# Designing a minibinder against a CBS domain-containing protein

The surface that the binder covered was mostly helical, a patch of valines, leucines and alanines bordered by charged and polar side chains. It belonged to a CBS domain-containing protein from Actinomycetes, and the binder was a helical miniprotein of 66 residues.

The target sequence was: MRITDVINHKGSSVVTAGPDQDLAHLVRLLTEHNIGAVVIAGPDGSVAGIAGERDVVRALAAYGSEALSHPISDVMAAEVRTVAMDDDLTDVAASMTELRVRHMPVLVDSQLAAIVSIGDIVKEPHRRPAERDGVPDQLRARATCPHVTCLSDRIDG

The starting binder was: EEEEDEDDEDTELLMKALKRLAEAAKDDKEIREIFEDLASIFERLAKGNEELQAYIKFLKSALKSS

Backbone model:
Amino acid sequence: MRITDVINHKGSSVVTAGPDQDLAHLVRLLTEHNIGAVVIAGPDGSVAGIAGERDVVRALAAYGSEALSHPISDVMAAEVRTVAMDDDLTDVAASMTELRVRHMPVLVDSQLAAIVSIGDIVKEPHRRPAERDGVPDQLRARATCPHVTCLSDRIDG
Amino acid sequence: EEEEDEDDEDTELLMKALKRLAEAAKDDKEIREIFEDLASIFERLAKGNEELQAYIKFLKSALKSS
């Protein structure tokens, strides 16, 4: 199982912000897009950092509402580990645990292509419990299938 | 070891942030305007914590009436 499998499932849209924008802007992006983190991109499109809901809360707890006018660079994680589409999900999850981060940007050819979260990885359907009540085995998920009978994999949720 | 729940470190940060934000919103219209966006973030982080969810809803109602 690779990062590309997660991205194909969840989608590859990425929301970005600049490090000089303020936390109020970050808050609006997080809520508008219903996401937990935003990639912080420099003017050249490079990944400068990552900032999310927990960074906002920590800043508000420390500084009160004044934090909302602080630049995102004040709260973002600037040393960001990134991953590739063909990286293994288990290795990425271990890295997230070791680095104590919940999100990692995904790069393709050194360009930001997606963001992945620990929640996305654990939701990956590579080990989804089978739905029960006497369902025949032909409803089990398959990686790829060129046969017409693969349509039965997708009949029910 | 029972001083605070391990998961409740996030709850304490959320509560502290909410209290400071609500206090500032009394004097700052811009803070009141962004509070809806912030409340959505707090509600997402507080999923599964009924007391915190209730407090967030209380603050939303109280700030609308000001």

Every structure and every verdict on binding here came from computation, and none was checked by experiment. Each trial made substitutions in the working design, meaning the best binder so far.

Trial 1. We began with D10N, L13I, L14D and I41F. Binder Asp10 formed a salt bridge with target Arg54, Leu13 grazed the surface, Leu14 touched target Val57, and Ile41 sat among target Val27, Leu30, Thr31 and Glu53. The result was a large predicted loss. No reliable pose emerged, but a charge against valine or an oversized ring at position 41 could have been responsible.

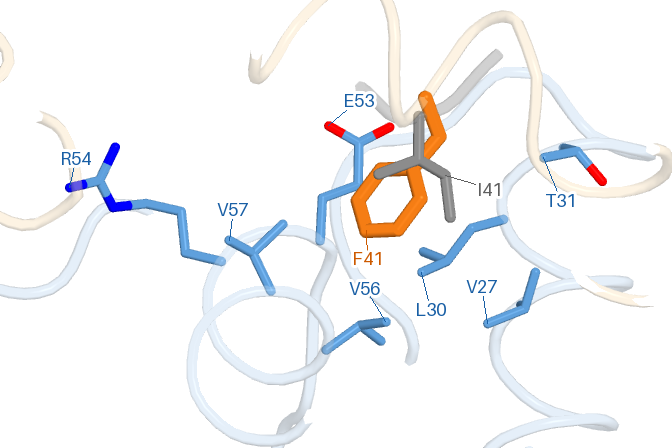
I41F is shown near target Val27, Leu30, Thr31 and Glu53, with the old side chain gray, the new one orange and target residues blue. In every panel, a dashed line is a polar contact in that particular model; the text goes by what most predictions agree on, which may be fewer bonds.

Trial 2. F42R replaced a phenylalanine in the binder's second helix that rested on target Val57. This alone brought a large predicted loss. The arginine paired with target Glu53, the pose shifted, and binder Leu38 and Ile41 left target Val27. Apparently a new salt bridge could not repay the lost hydrophobic packing.

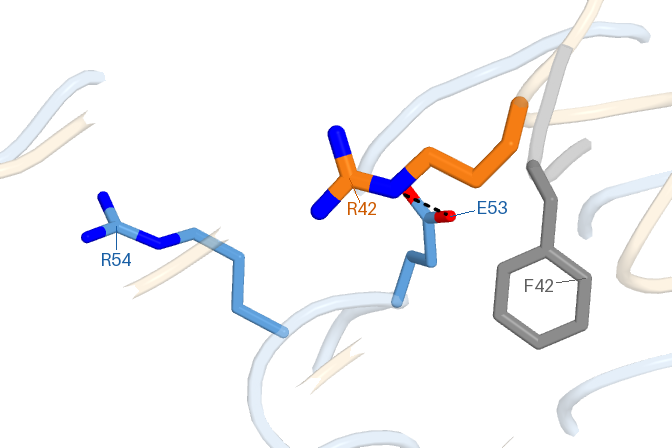
F42R is shown with target Glu53 and Arg54.

Trial 3. Next came L14F, K16A, A17V and R44M. On the target, the leucine touched Val57, the lysine Ala61, the alanine Leu60 and Ala61, and the arginine Asn34 and Glu53. The predicted loss was large. The binder could not be placed confidently, perhaps because its first helix was crowded or the arginine's polar bonds were gone.

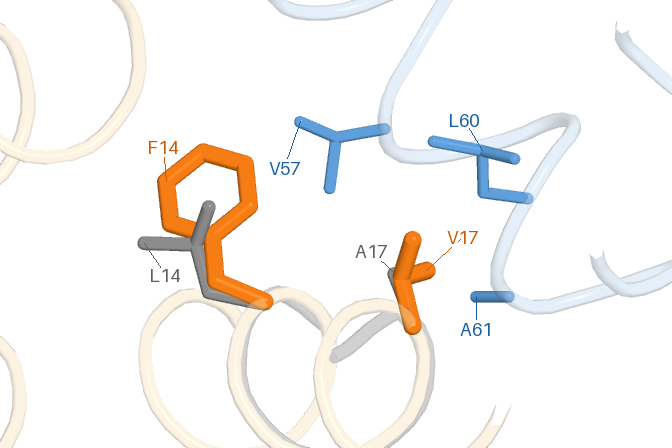
A17V and L14F appear beside target Val57, Leu60 and Ala61.

Trial 4. L21M changed a first-helix leucine lying against target Leu60 and Ser65. It gave a predicted gain and entered the working design. Methionine kept both contacts and also reached target Leu68, so its longer, flexible chain probably fitted this hydrophobic spot better.

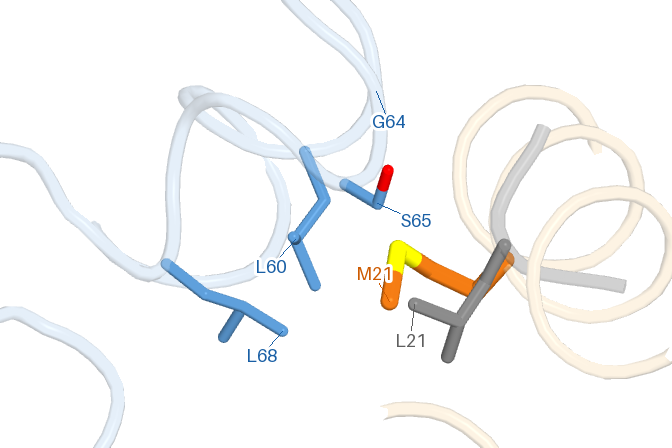
L21M is shown with target Leu60, Ser65 and Leu68.

Trial 5. D10E, L13V, S40L and I41R came together. The old residues respectively paired with target Arg54, touched Ala61, brushed Thr31 and filled the site around Val27 and Leu30. A large predicted loss followed. Binder Arg41 bonded to the backbone of target Leu30 and Ile35 and paired with Glu53, but neither it nor binder Ile34 still touched target Val27. Polar bonds again seemed a poor exchange for packing.

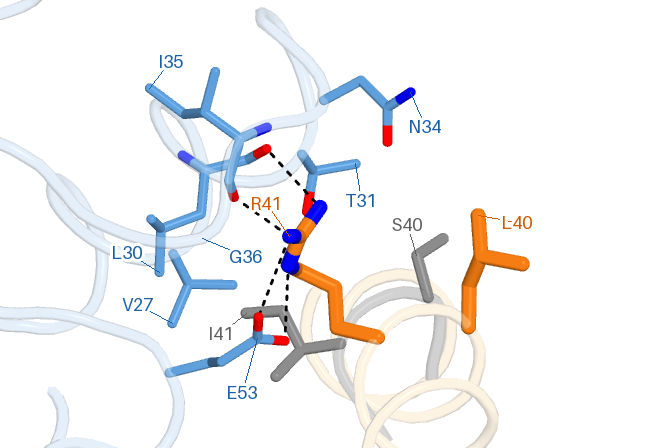
I41R and S40L appear near target Leu30, Thr31, Ile35 and Glu53.

Trial 6. This trial combined D8E, L13D, R20L and L38I. Binder Asp8 had no lasting partner, Leu13 touched target Ala61, Arg20 hydrogen-bonded to the backbone of target Ala61 and Ala62, and Leu38 met target Val27 and Leu60. The prediction was essentially unchanged, and the working design stayed. Leu20 touched only target Gly64, while Ile38 met target Leu60 and Leu68. New backbone hydrogen bonds from binder Lys16 and Arg44 may have compensated.

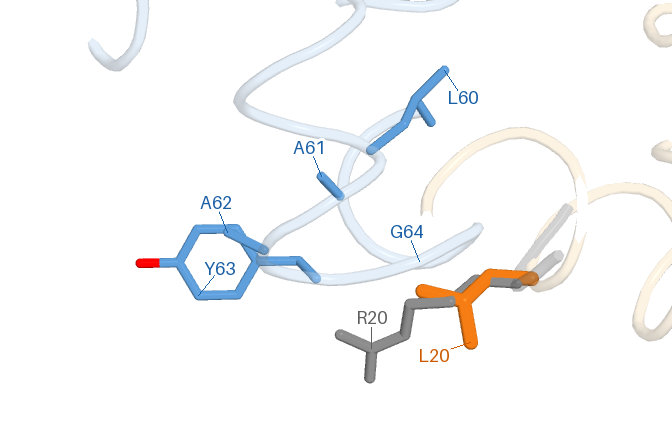
R20L is shown with target Ala61, Ala62, Tyr63 and Gly64.

Trial 7. The substitutions were E6Y, I34E, S40A and F42M. Binder Glu6 paired with target Arg100, Ile34 lay against target Ala24, Val27 and Leu68, Ser40 grazed target Thr31, and Phe42 covered target Val57 and Leu60. Together they caused a large predicted loss. The pose was uncertain, although a carboxylate in the hydrophobic site of Ile34 was a plausible cause.

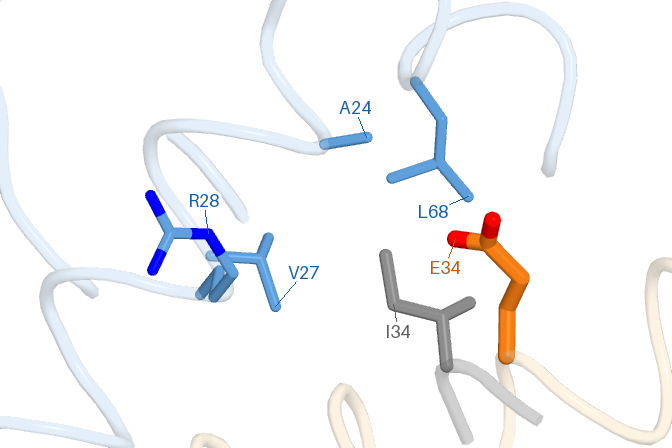
I34E appears among target Ala24, Val27, Arg28 and Leu68.

Trial 8. Then came R20L, M21L, I34E and D37L. The arginine bonded to the target backbone, the methionine and isoleucine shared target Leu68, and the aspartate hydrogen-bonded to target Thr31. The variant suffered a large predicted loss and had no dependable pose. Suspicion fell again on the charge at position 34, along with the reversal of the methionine substitution.

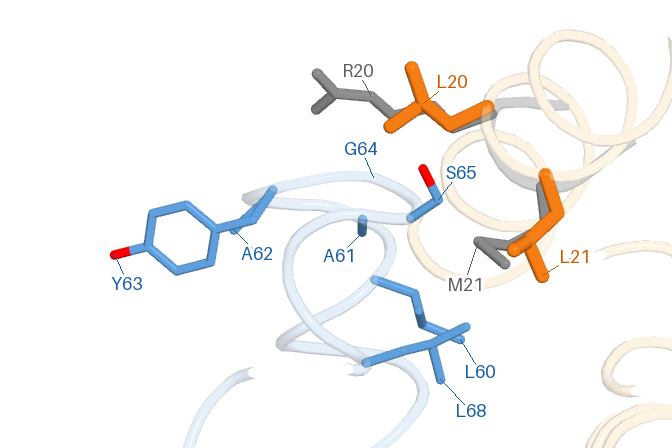
R20L and M21L are shown along target Leu60 to Ser65 and Leu68.

Trial 9. K16E, D37E, L38F and L45R altered residues that touched, in turn, target Ala61; Thr31; Val27 and Leu60; and Glu53, Arg54 and Val57. The outcome was a large predicted loss. Phe38 reached further, to target Val56 and Val57, and Arg45 paired with target Glu53, but binder Ile41 lost target Val27 and Glu53. The ring may have displaced its neighbour while the arginine gave up useful packing.

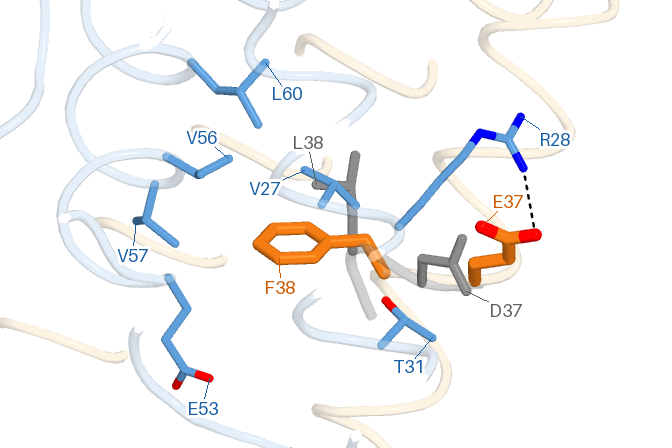
L38F and D37E appear with target Val27, Thr31, Val56, Val57 and Leu60.

Trial 10. E1S, E3S, E6Q and L13V lay toward the binder's amino terminus. Glu1 and Glu3 had no stable contacts, Glu6 paired with target Arg100, and Leu13 touched target Ala61. A predicted gain carried all four into the working design. Val13 now lay against target Val57 and Arg58, while Gln6 only skimmed target Arg100. That packing or the reduced negative charge may have helped, but neither was isolated.

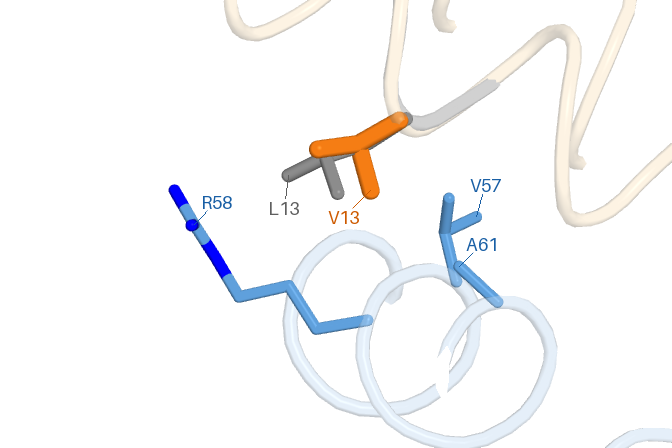
L13V is shown with target Val57, Arg58 and Ala61.

Trial 11. We moved to A17M, D37R, L45Y and E50R. Binder Ala17 nestled against target Val57, Leu60 and Ala61, Asp37 engaged target Arg28 and Thr31, Leu45 met target Glu53, Arg54 and Val57, and Glu50 had no regular partner. This set produced a large predicted loss. Without a trustworthy pose, crowding at position 17 and repulsion from target Arg28 remained guesses.

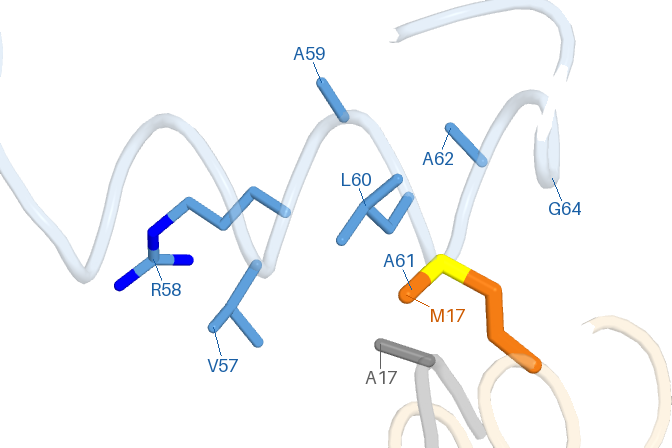
A17M appears beside target Val57, Leu60 and Ala61.

Trial 12. F42N, L45R, G48N and E50Q changed two residues that shared target Val57 and two without steady contacts. There was a large predicted loss, and the binder's placement was unresolved. Making positions 42 and 45 polar probably stripped hydrophobic cover from that valine.

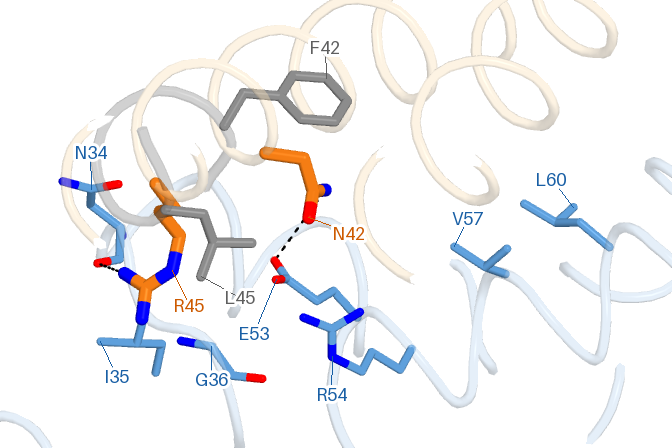
L45R and F42N are shown near target Glu53, Arg54, Val57 and Leu60.

Trial 13. A17D changed only the alanine facing target Val57, Leu60 and Ala61. That was enough for a large predicted loss, with no convincing pose. Aspartate is larger than alanine and costly to remove from water, so it likely suited this snug, nonpolar site poorly.

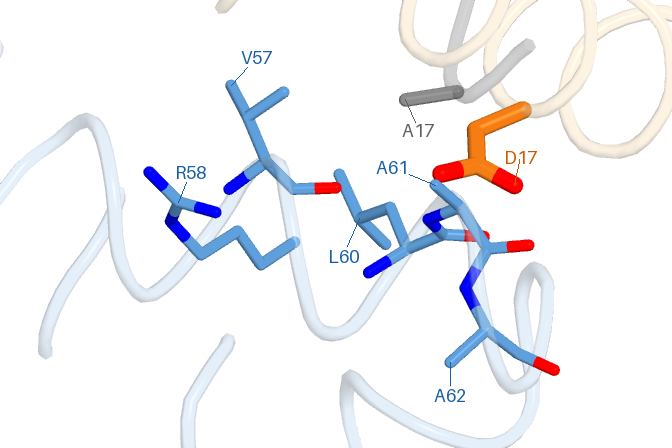
A17D is shown with target Val57, Leu60 and Ala61.

Trial 14. V13I, A17W, M21I and K47H followed. The first three positions ran along the target from Val57 to Leu68, while binder Lys47 sat in a loop without a lasting contact. The predicted loss was large, and no pose was secure. Tryptophan probably needed far more room than position 17 offered, though the other substitutions could have contributed.

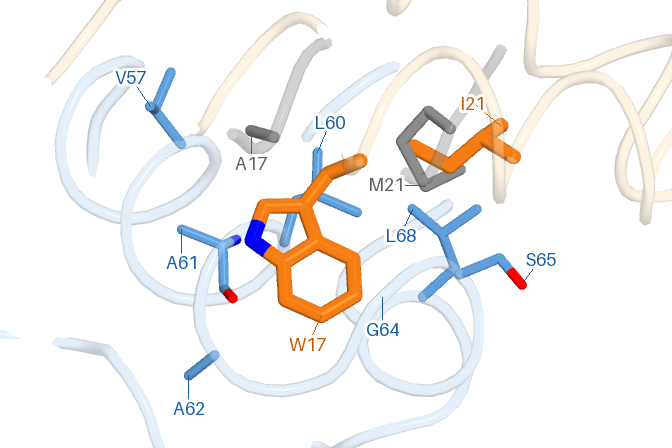
A17W and M21I appear with target Val57, Leu60, Ala61, Ser65 and Leu68.

Trial 15. This variant carried A24I, D37I, L45E and K47R. The binder's Ala24 grazed target Ser65, Asp37 engaged target Arg28 and Thr31, Leu45 lay on target Glu53, Arg54 and Val57, and Lys47 lacked a partner. It showed a large predicted loss. Its pose was unreliable, but Glu45 might have been repelled by target Glu53.

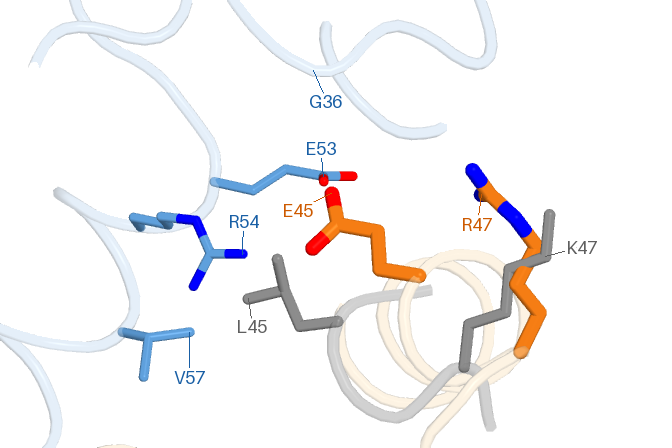
L45E and K47R are shown with target Glu53, Arg54 and Val57.

Trial 16. Here the substitutions were L14N, R20F, I34V and K47L. The leucine touched target Val57, the arginine bonded to the target backbone, the isoleucine met target Ala24, Val27 and Leu68, and the lysine had no firm contact. A large predicted loss resulted, leaving the pose undetermined. Thinner hydrophobic packing on both helices was one possible reason.

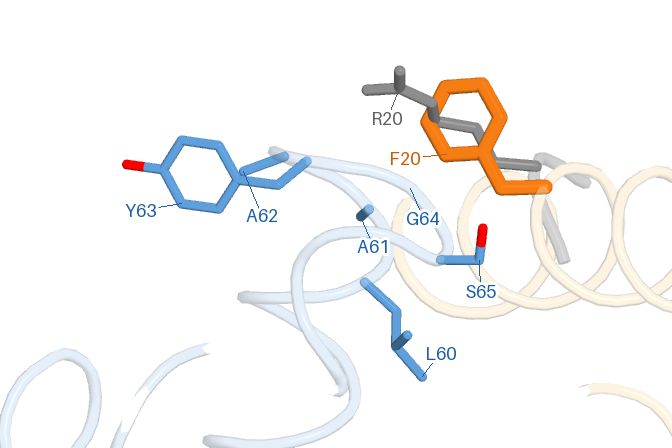
R20F appears beside target Ala61, Ala62, Tyr63 and Gly64.

Trial 17. G48R replaced a loop glycine that made no consistent contact with the target. The substitution led to a predicted loss. Arginine found no steady partner either, so contacts did not explain the result. The loop may have needed glycine's backbone freedom.

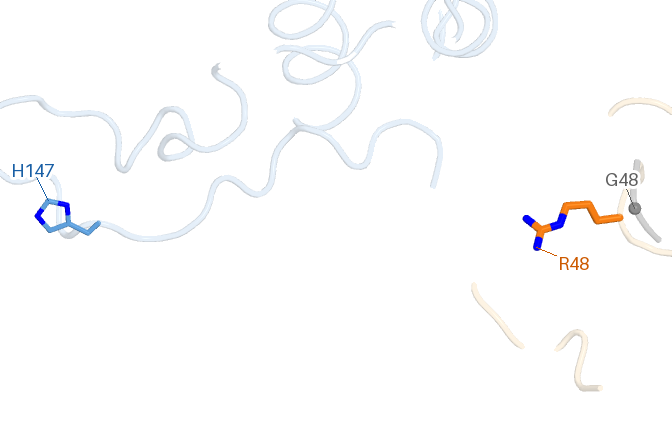
G48R is shown with target His147.

Trial 18. E2P, E12R, D37L and L45V were made together. Binder Glu2 and Glu12 lacked stable contacts, Asp37 bonded to target Arg28 and Thr31, and Leu45 touched target Glu53, Arg54 and Val57. The variant gave a predicted gain and became the working design. Leu37 rested on target Thr31, and Val45 kept target Glu53 and Arg54. Binder Met21, Phe42 and Arg44 picked up target Gly64, Leu60 and the Leu30 backbone, respectively, although the salt bridges to target Arg28 and Arg54 disappeared. The helices may have settled more closely, but no single substitution could be credited.

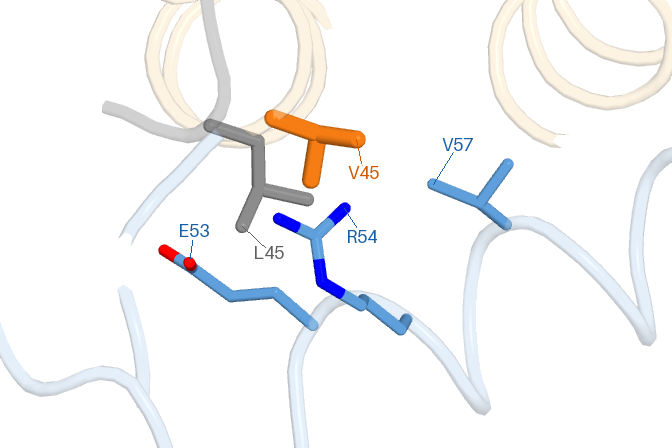
L45V appears with target Glu53, Arg54 and Val57.

Trial 19. S3G, K16R, A24L and R44L came next. Binder Ser3 had no lasting contact, Lys16 touched target Ala61, and binder Ala24 brushed target Ser65. Arg44 bonded to target Asn34, Glu53 and the backbone of Leu30 and Ile35. The prediction was a large loss, with no credible pose. Leucine could make none of the arginine's polar bonds, which seemed the likeliest cause.

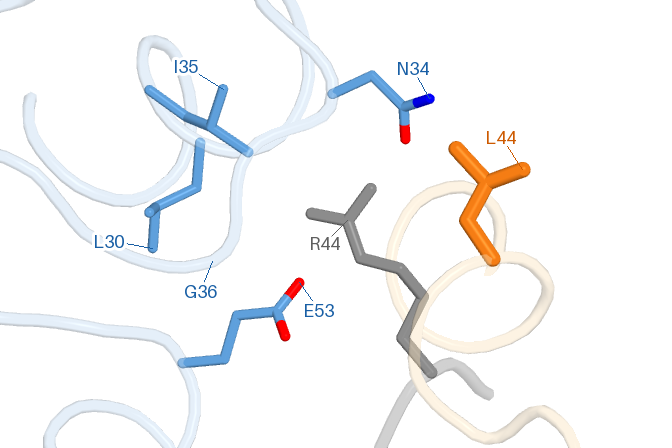
R44L is shown among target Leu30, Asn34, Ile35 and Glu53.

The best design overall came from trial 18. It carried E1S, E2P, E3S, E6Q, E12R, L13V, L21M, D37L and L45V, had a confidently modelled interface, and represented a large predicted gain over the start.

Its sequence was: SPSEDQDDEDTRVLMKALKRMAEAAKDDKEIREIFELLASIFERVAKGNEELQAYIKFLKSALKSS

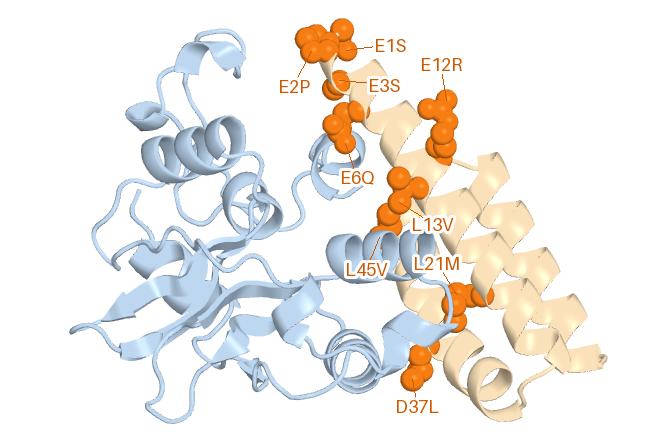
The final complex shows the target in pale blue and the binder in pale orange, with side chains that differ from the start as orange spheres.

So what did this target want? The predictions favored two helices presenting a hydrophobic face to target Val27, Val57 and Leu60. On the binder's first helix, that meant Val13 and Leu14, a small alanine at 17, and methionine over leucine at 21. On the second, it meant Ile34, Leu38, Ile41 and Phe42, with a modest aliphatic side chain at 45. At the edges, the predictions favored keeping binder Arg44 for its polar network, whereas Arg20 and Asp37 could be replaced in some combinations.

They disfavored charge within the hydrophobic face, even when it made a salt bridge. Single substitutions showed this at binder positions 17 and 42, while the evidence at 14, 34, 41 and 45 came only from combinations, as did the case against bulk at 17. Away from the interface, they also favored leaving the binder's loop glycine at 48 in place.